# Designing a minibinder for a SmpA/OmlA domain protein

The target is the lipoprotein SmpA/OmlA domain-containing protein of Candidatus Methylophosphatis roskildensis.

Target sequence: MRTFTALFAVLATLLGGCTDRPDLQLRLKPGVSTGFDVREAMGTPSMEWKNADGSTTWEFTRMPAGKRNYMATVGADNILREFTQVVSEENFAKVTTGMGKDELRRLLGKPTNTMRLPLKPEDVWSWAYDDVFPREMFFDVTLNNDGKVISTGQRNEYRG

Starting binder: SSPKEEKLEREVKMMKGMLAELEKMLDKMLEKAKELGAKEQRQVLEHKKKLLKIILDFLENMNADSKKKQNLMINFVKRAIKKIEKALKEV

Predicted complex (target, then binder):
């Protein structure tokens, strides 16, 4: 019984990517899925990076309407190596002073919003990452005029 | 019929339904893959065929609780491999 259930899951992963199911990211598996499967499940990437080892990383954003950014890395062989939702406390902790905009985007994906501070030569990039009713949670990154991180913070806003 | 036979028939019916959905997924994947360039289409289909052959080998050598269920799976996987091989000839 359990063996056949596991085989159905593997077969669905192997053949899938072309389904109407709303939780498509659960059907992508490293070592099984191809770059074609990733694009069929997730749509058109919002960003692409070519990595030094010949792999490619794609960003699939759900921002600003959603709270999720996905990164998929496929090898030169077109096989998925890693598929991760990157808006997370773990990744927030990796943001360090001096990080540039491209490195920040590779780490967290597209921000929910950006704003230029009215009285300072600074920008704030924000990721909405959770709801704890009645508040929405944000991770904020402040950047200087050179596009370098100078501080980070977490805040909430009343949604009332 | 016995309760055991009734349970088996319910499981077989459910398995046939799940396999029909997998066949739809396979057919849709093959149609979408035709939109790829020839090199990528070949990479995708060869990879899927390789994994299906591994699954077929596992199925043919497993100790199954039902030969009927095992054979349904084997027949599906063999058919999937044949469809992919046919698509590869057309790349």
């Amino acid at each position: 019984m359990r063996t056949f259930t596991a085989l159905f899951a593997v077969l669905a992963t192997l053949l899938g990517g072309c389904t109407d199911r709303p939780d498509l990211q659960l059907r992508l598996k490293p070592g099984v899925s191809t770059g074609f499967d990733v694009r069929e499940a997730m749509g058109t990437p919002s960003m692409e990076w070519k990595n030094a080892d010949g792999s490619t990383t794609w960003e699939f954003t759900r921002m600003p309407a959603g709270k999720r950014n996905y990164m998929a890395t496929v090898g030169a062989d077109n096989i998925l190596r890693e598929f991760t939702q990157v808006v997370s406390e773990e990744n927030f902790a990796k943001v360090t002073t001096g990080m540039g905009k491209d490195e920040l985007r590779r780490l967290l994906g597209k921000p929910t919003n950006t704003m230029r501070l009215p009285l300072k030569p600074e920008d704030v990039w924000s990721w909405a990452y959770d709801d704890v009713f009645p508040r929405e949670m944000f991770f904020d990154v402040t950047l200087n005029n050179d596009g370098k991180v100078i501080s980070t913070g977490q805040r909430n806003e009343y949604r009332g | 019929s016995s309760p055991k036979e009734e349970k088996l028939e319910r499981e077989v019916k459910m398995m046939k339904g799940m396999l029909a959905e997998l066949e739809k997924m396979l057919d849709k994947m093959l149609e979408k893959a035709k939109e790829l360039g020839a090199k990528e289409q070949r990479q995708v289909l060869e990879h899927k065929k390789k994994l299906l052959k591994i699954i077929l080998d596992f199925l043919e050598n497993m100790n199954a609780d039902s030969k009927k269920k095992q054979n349904l799976m084997i027949n599906f996987v063999k058919r999937a491999i044949k469809k992919i091989e046919k698509a590869l000839k057309e790349v």

All structures and binding outcomes here are computer predictions, not measurements.

## The binder's first two helices

Problem: The starting binder is the first template, the design to beat. A variant makes the edits K28E, E40D and F58H. In the template, K28 touches target C18, E40 forms a salt bridge with target R39, and F58 rests against target T3 and L7. Is this a predicted upgrade for binding?

Solution: No, it is a large predicted downgrade. None of the new residues holds a steady contact, the binder shifts, and its M29 and K32 leave target F36. Shortening the acid may break the salt bridge, and histidine is less hydrophobic than phenylalanine, but the effects cannot be separated.

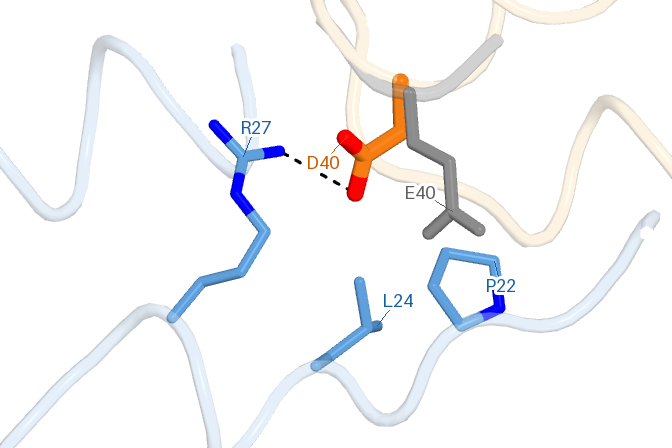
E40D, with the old binder laid onto the new pose, showing the old side chain in gray, the new in orange, and target P22, L24 and R27 in blue. In every panel, a dashed line is a polar contact in that particular model; only those that persist from model to model count as bonds in the text.

Problem: Binder L22 nestles among target F8, L11, A12 and L15. Binder K48 touches target L14, hydrogen-bonds to its backbone and pairs with target D37. How should a variant with L22A and K48E rank against the template?

Solution: Far below it in predicted binding. The variant cannot be placed reliably, so its contacts are unknown. Alanine probably leaves a hydrophobic gap, while glutamate would put a negative charge beside target D37.

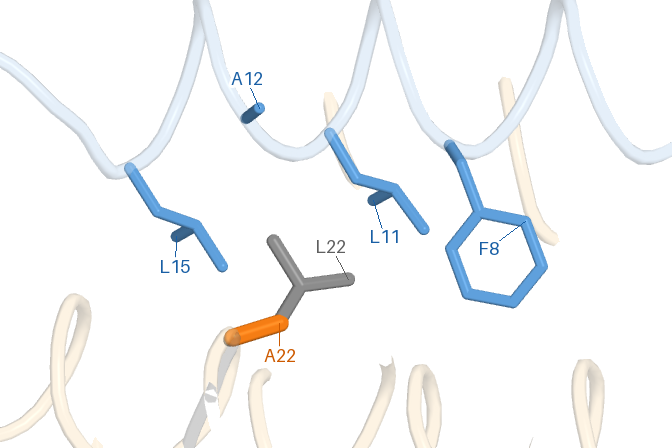
L22A, laid onto the template's pose, with target F8, L11, A12 and L15.

Problem: Binder M25 lies against target A12, and binder K28 against target C18. Is the binder improved by M25A and K28R?

Solution: It appears so in the prediction, and this variant becomes the template. A25 only grazes target L15 through C18, while R28 hydrogen-bonds to the backbone of target G17. Binder A33 loses its contact with target F36. A small residue may leave room for the target's glycine-rich loop while arginine reaches its backbone, though either edit could account for the gain.

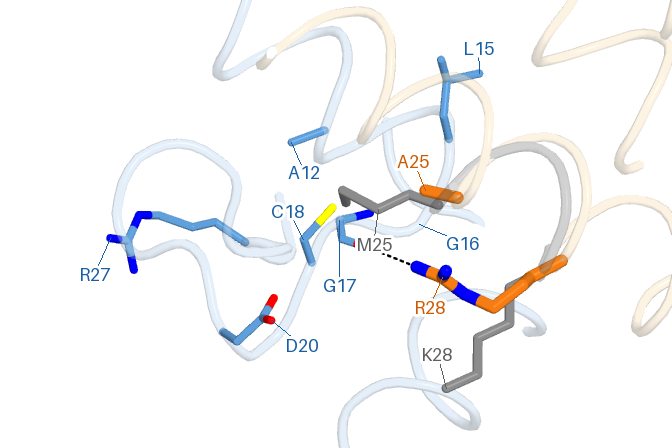
M25A and K28R near target A12 and L15 through C18.

Problem: Binder A25 skims that loop, and binder L59 touches target L7. Which is predicted to bind more strongly, the template or a variant with A25D and L59F?

Solution: The template is predicted to be stronger. D25 meets target G16 and F59 reaches target F4 as well as L7, but binder M18 and L22 lose contact with target L24. Crowding a charge against the loop without a partner may cost more than the added packing returns.

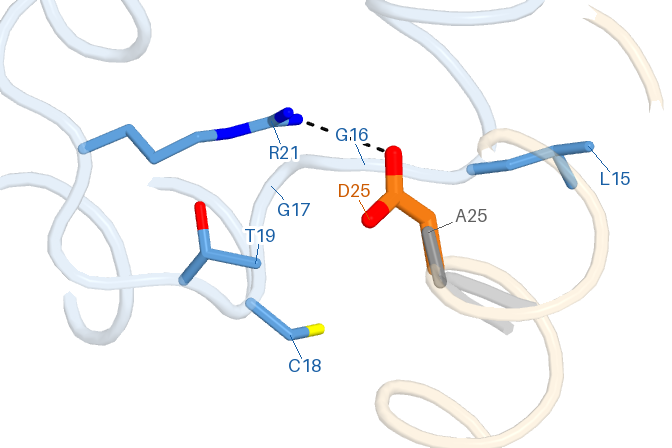
A25D beside target L15 through T19 and R21.

## Along the target's N-terminal helix

Problem: Binder G17 is just within reach of target R21, L19 touches target F8, and A64 brushes target F4. Would dropping a variant with G17S, L19I and A64E mean missing a better binder?

Solution: Yes, it is predicted to bind better and is kept as the template. S17 hydrogen-bonds to target R21, I19 retains target F8, and E64 settles against target F4. Serine's hydroxyl and glutamate's longer side chain are both plausible contributors.

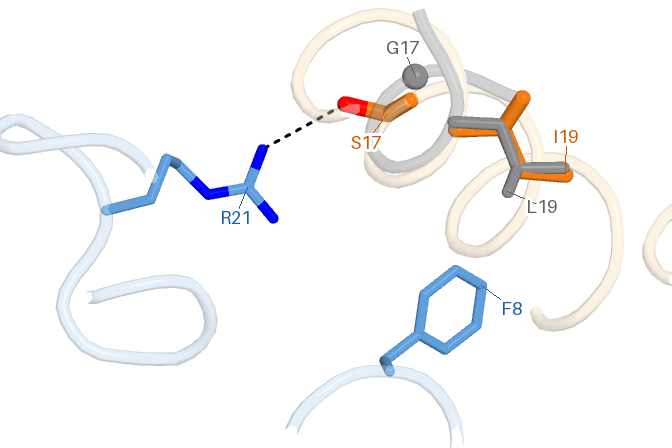
L19I and G17S with target F8 and R21.

Problem: Binder M15 contacts target M1, F4 and F8, and L36 contacts target F36. Binder I55 sits lightly against target L7, V10, L11 and L14. Are M15Q, L36M and I55P together an upgrade?

Solution: No, predicted binding falls steeply. Q15 keeps only target F4, M36 stays on target F36, and P55 grazes target L7 and L11. Binder S17 also loses its hydrogen bond. Proline likely disturbs the binder's second helix, and polar glutamine seems a poor match for a hydrophobic patch.

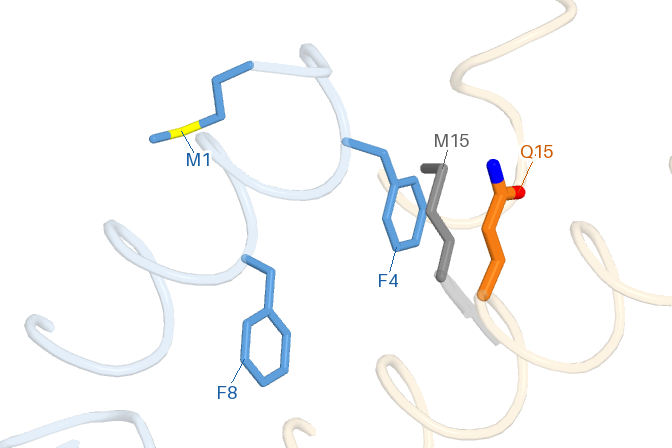
M15Q with target M1, F4 and F8.

Problem: Binder L52, L59 and K69 touch target L14, L7 and F4, respectively. Where does a variant with L52I, L59M and K69I rank against the template?

Solution: Below it in predicted binding. M59 adds target F4, but I52 makes only glancing contact with target L11, L14 and L15, and I69 hardly reaches target M1. Binder F76 loses target L11. Isoleucine branches nearer the backbone than leucine and may fit position 52 less well.

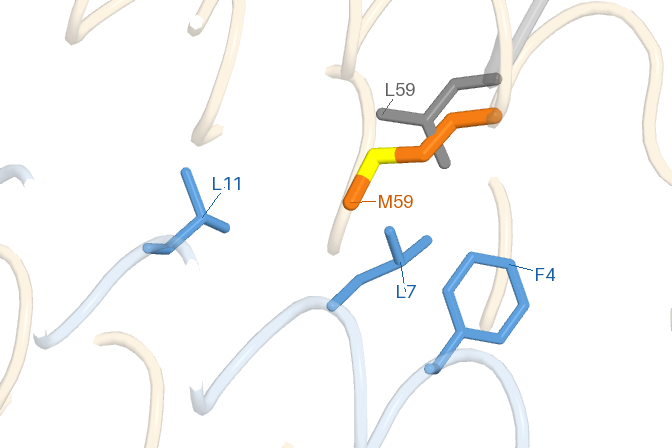
L59M with target F4, L7 and L11.

## Around target F36 and the glycine-rich loop

Problem: Binder V12 has no steady target contact, A33 only brushes target F36, and binder L36 rests on that same ring. Do V12I, A33L and L36V improve the binder?

Solution: The prediction suggests so, and all three edits enter the template. Both L33 and V36 lie against target F36, while I12 still makes no lasting contact. Binder Q43 gains target N78 and a hydrogen bond to the backbone of target A76, and binder A25 now meets target G16. Leucine may cover the aromatic ring better than alanine, although binder V44 moves off it.

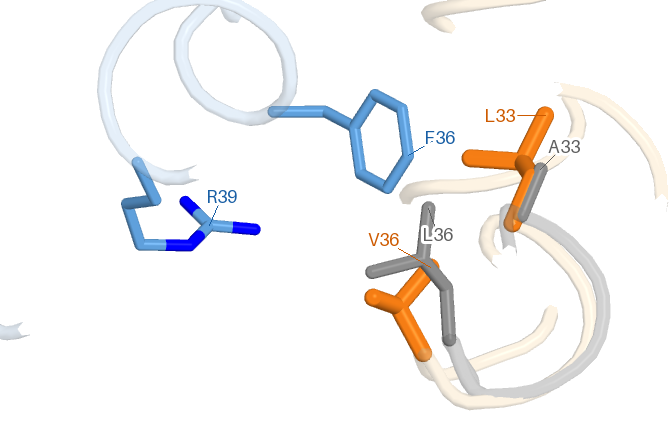
L36V and A33L with target F36 and R39.

Problem: Binder A25 touches target G16, V44 touches target T34, and E64 touches target F4. Between the template and a variant with A25K, V44T and E64A, which should bind more strongly?

Solution: The prediction favors the template. K25 contacts target T19 instead, T44 keeps target T34 and hydrogen-bonds to target N78, and A64 nearly lets go of target F4. Binder L52 loses target L15. Bulk beside the loop or reduced packing at position 64 may outweigh the new hydrogen bond.

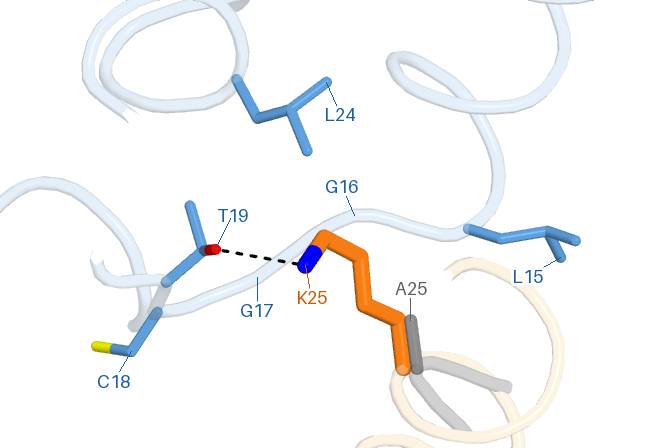
A25K beside target L15 through T19 and L24.

Problem: Binder L22 sits among target F8, L11, A12 and L24, A25 meets target G16, and E90 has no steady target partner. Would discarding a variant with L22G, A25R and E90K sacrifice a better binder?

Solution: No, predicted binding declines sharply. R25 hydrogen-bonds to the backbone of target C18, but G22 only grazes target L15, and K90 remains unengaged. Binder L52 and F76 both lose target L15. Glycine removes a central hydrophobic side chain and may also loosen the helix.

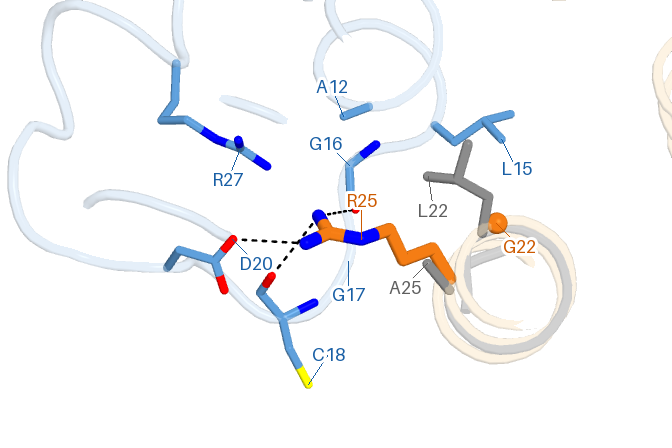
A25R and L22G near target A12 and L15 through C18.

## The hydrophobic center and its flanks

Problem: Binder E11 touches target M1, L33 touches target F36, and L22 occupies the patch formed by target F8, L11, A12 and L24. Is a variant with E11R, L22M and L33T an upgrade?

Solution: No, it is a predicted downgrade. R11 and T33 keep their partners, but M22 holds only target F8 and L11, and binder M15 and I19 lose target F8. Methionine may fit the patch less snugly, and threonine offers target F36 less nonpolar surface.

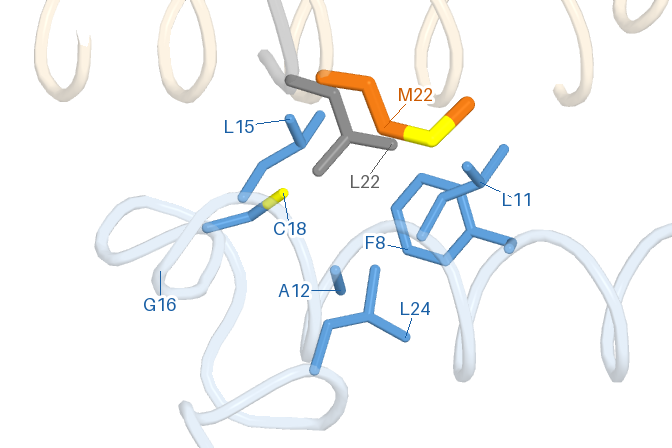
L22M among target F8, L11, A12, L15 and L24.

Problem: Binder L51 contacts target L14 and V32, and binder L52 contacts target L14 and L15. How does a variant with L51M and L52W rank against the template?

Solution: Its predicted binding ranks lower. W52 adds target L11, but M51 gives up target V32, binder K48 no longer packs against target L14, and binder L59 leaves target L7. The large indole may push its neighbors out of position.

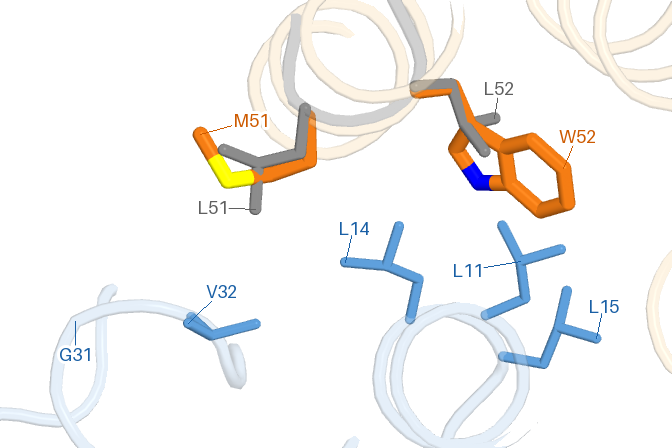
L52W and L51M with target L11, L14, L15, G31 and V32.

Problem: Binder I19 touches target F8, E40 pairs with target R39, and F58 lies on target T3 and L7. Is the binder improved by I19R, E40N and F58W?

Solution: It appears not; predicted binding is far worse. No trustworthy bound arrangement emerges, so contacts cannot explain the result. Arginine would bring charge to a hydrophobic face, asparagine cannot form the salt bridge, and tryptophan may be too bulky.

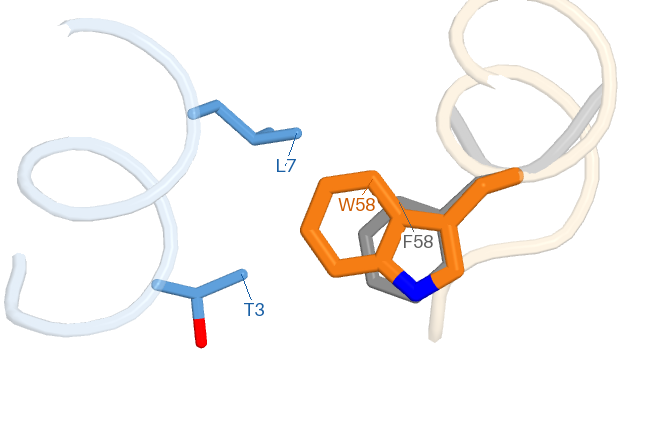
F58W, laid onto the template's pose, with target T3 and L7.

Problem: Binder R28 now only skims target G17 and C18, L52 contacts target L14 and L15, and M73 contacts target F4 and F8. Which is expected to bind more strongly, the template or a variant with R28T, L52E and M73F?

Solution: The template, by a wide predicted margin. The variant's placement is too uncertain to assign contacts. Burying E52 against the target's leucines is a plausible cause, though the other edits may contribute.

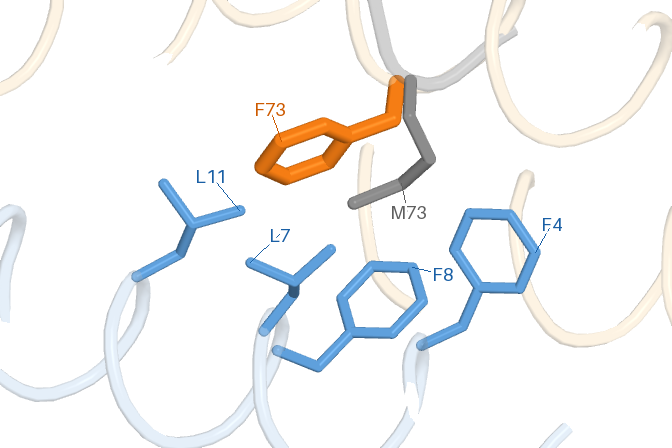
M73F, laid onto the template's pose, with target F4, L7, F8 and L11.

Problem: Binder K69 touches target F4, and binder M73 touches target F4 and F8. Would leaving out a variant with K69S and M73V mean missing a better binder?

Solution: No, it is predicted to bind about the same, so the template stays. S69 and V73 both keep target F4, although V73 lacks target F8 and binder F58 loses target L7. These third-helix positions seem to tolerate smaller side chains.

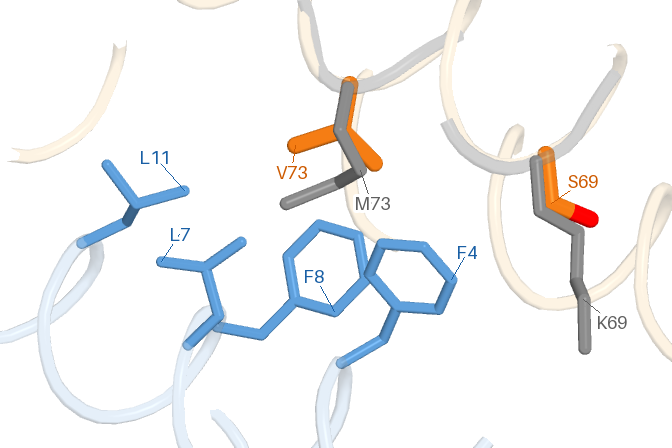
M73V and K69S with target F4, L7, F8 and L11.

## The whole interface

The best design carries V12I, G17S, L19I, M25A, K28R, A33L, L36V and A64E. Its interface is modelled with confidence, and it is predicted to bind far better than the starting binder.

Final binder: SSPKEEKLEREIKMMKSMIAELEKALDRMLEKLKEVGAKEQRQVLEHKKKLLKIILDFLENMNEDSKKKQNLMINFVKRAIKKIEKALKEV

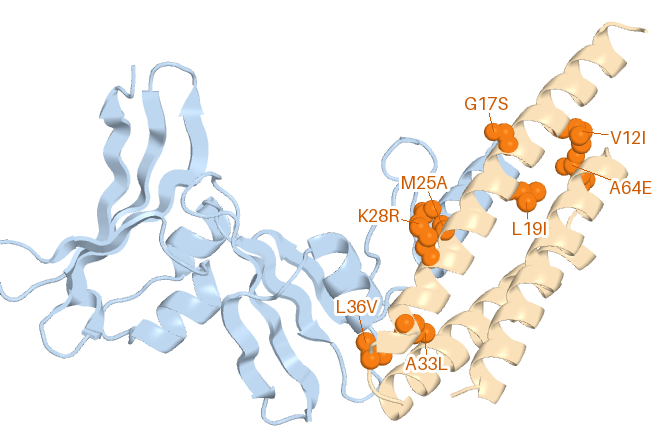
The final complex, with the target in pale blue, the binder in pale orange, and side chains that differ from the start as orange spheres.

Because every variant combines edits, preferences at single positions are inferences. Above all, the predictions favor a well-fitted hydrophobic surface along the target's N-terminal helix, supplied by binder M15, I19, L22, L51, L52, F58 and L59. Shape seems to matter too, since variants with other hydrophobic residues in place of leucine at 22, 52 or 59 all fare worse. Positions 69 and 73 look more forgiving.

Around that center, the predictions favor small alanine at binder position 25 beside the target's glycine-rich loop, nonpolar L33 and V36 against target F36, and E64 reaching target F4. The favored polar pairs are binder S17 with target R21, binder E40 with target R39, and binder K48 with target D37.

They disfavor shrinking binder position 22, placing charges at 19, 25 or 52, putting proline in the second helix, and giving up the salt bridges. A new contact is no guarantee of better predicted binding when packing is lost elsewhere.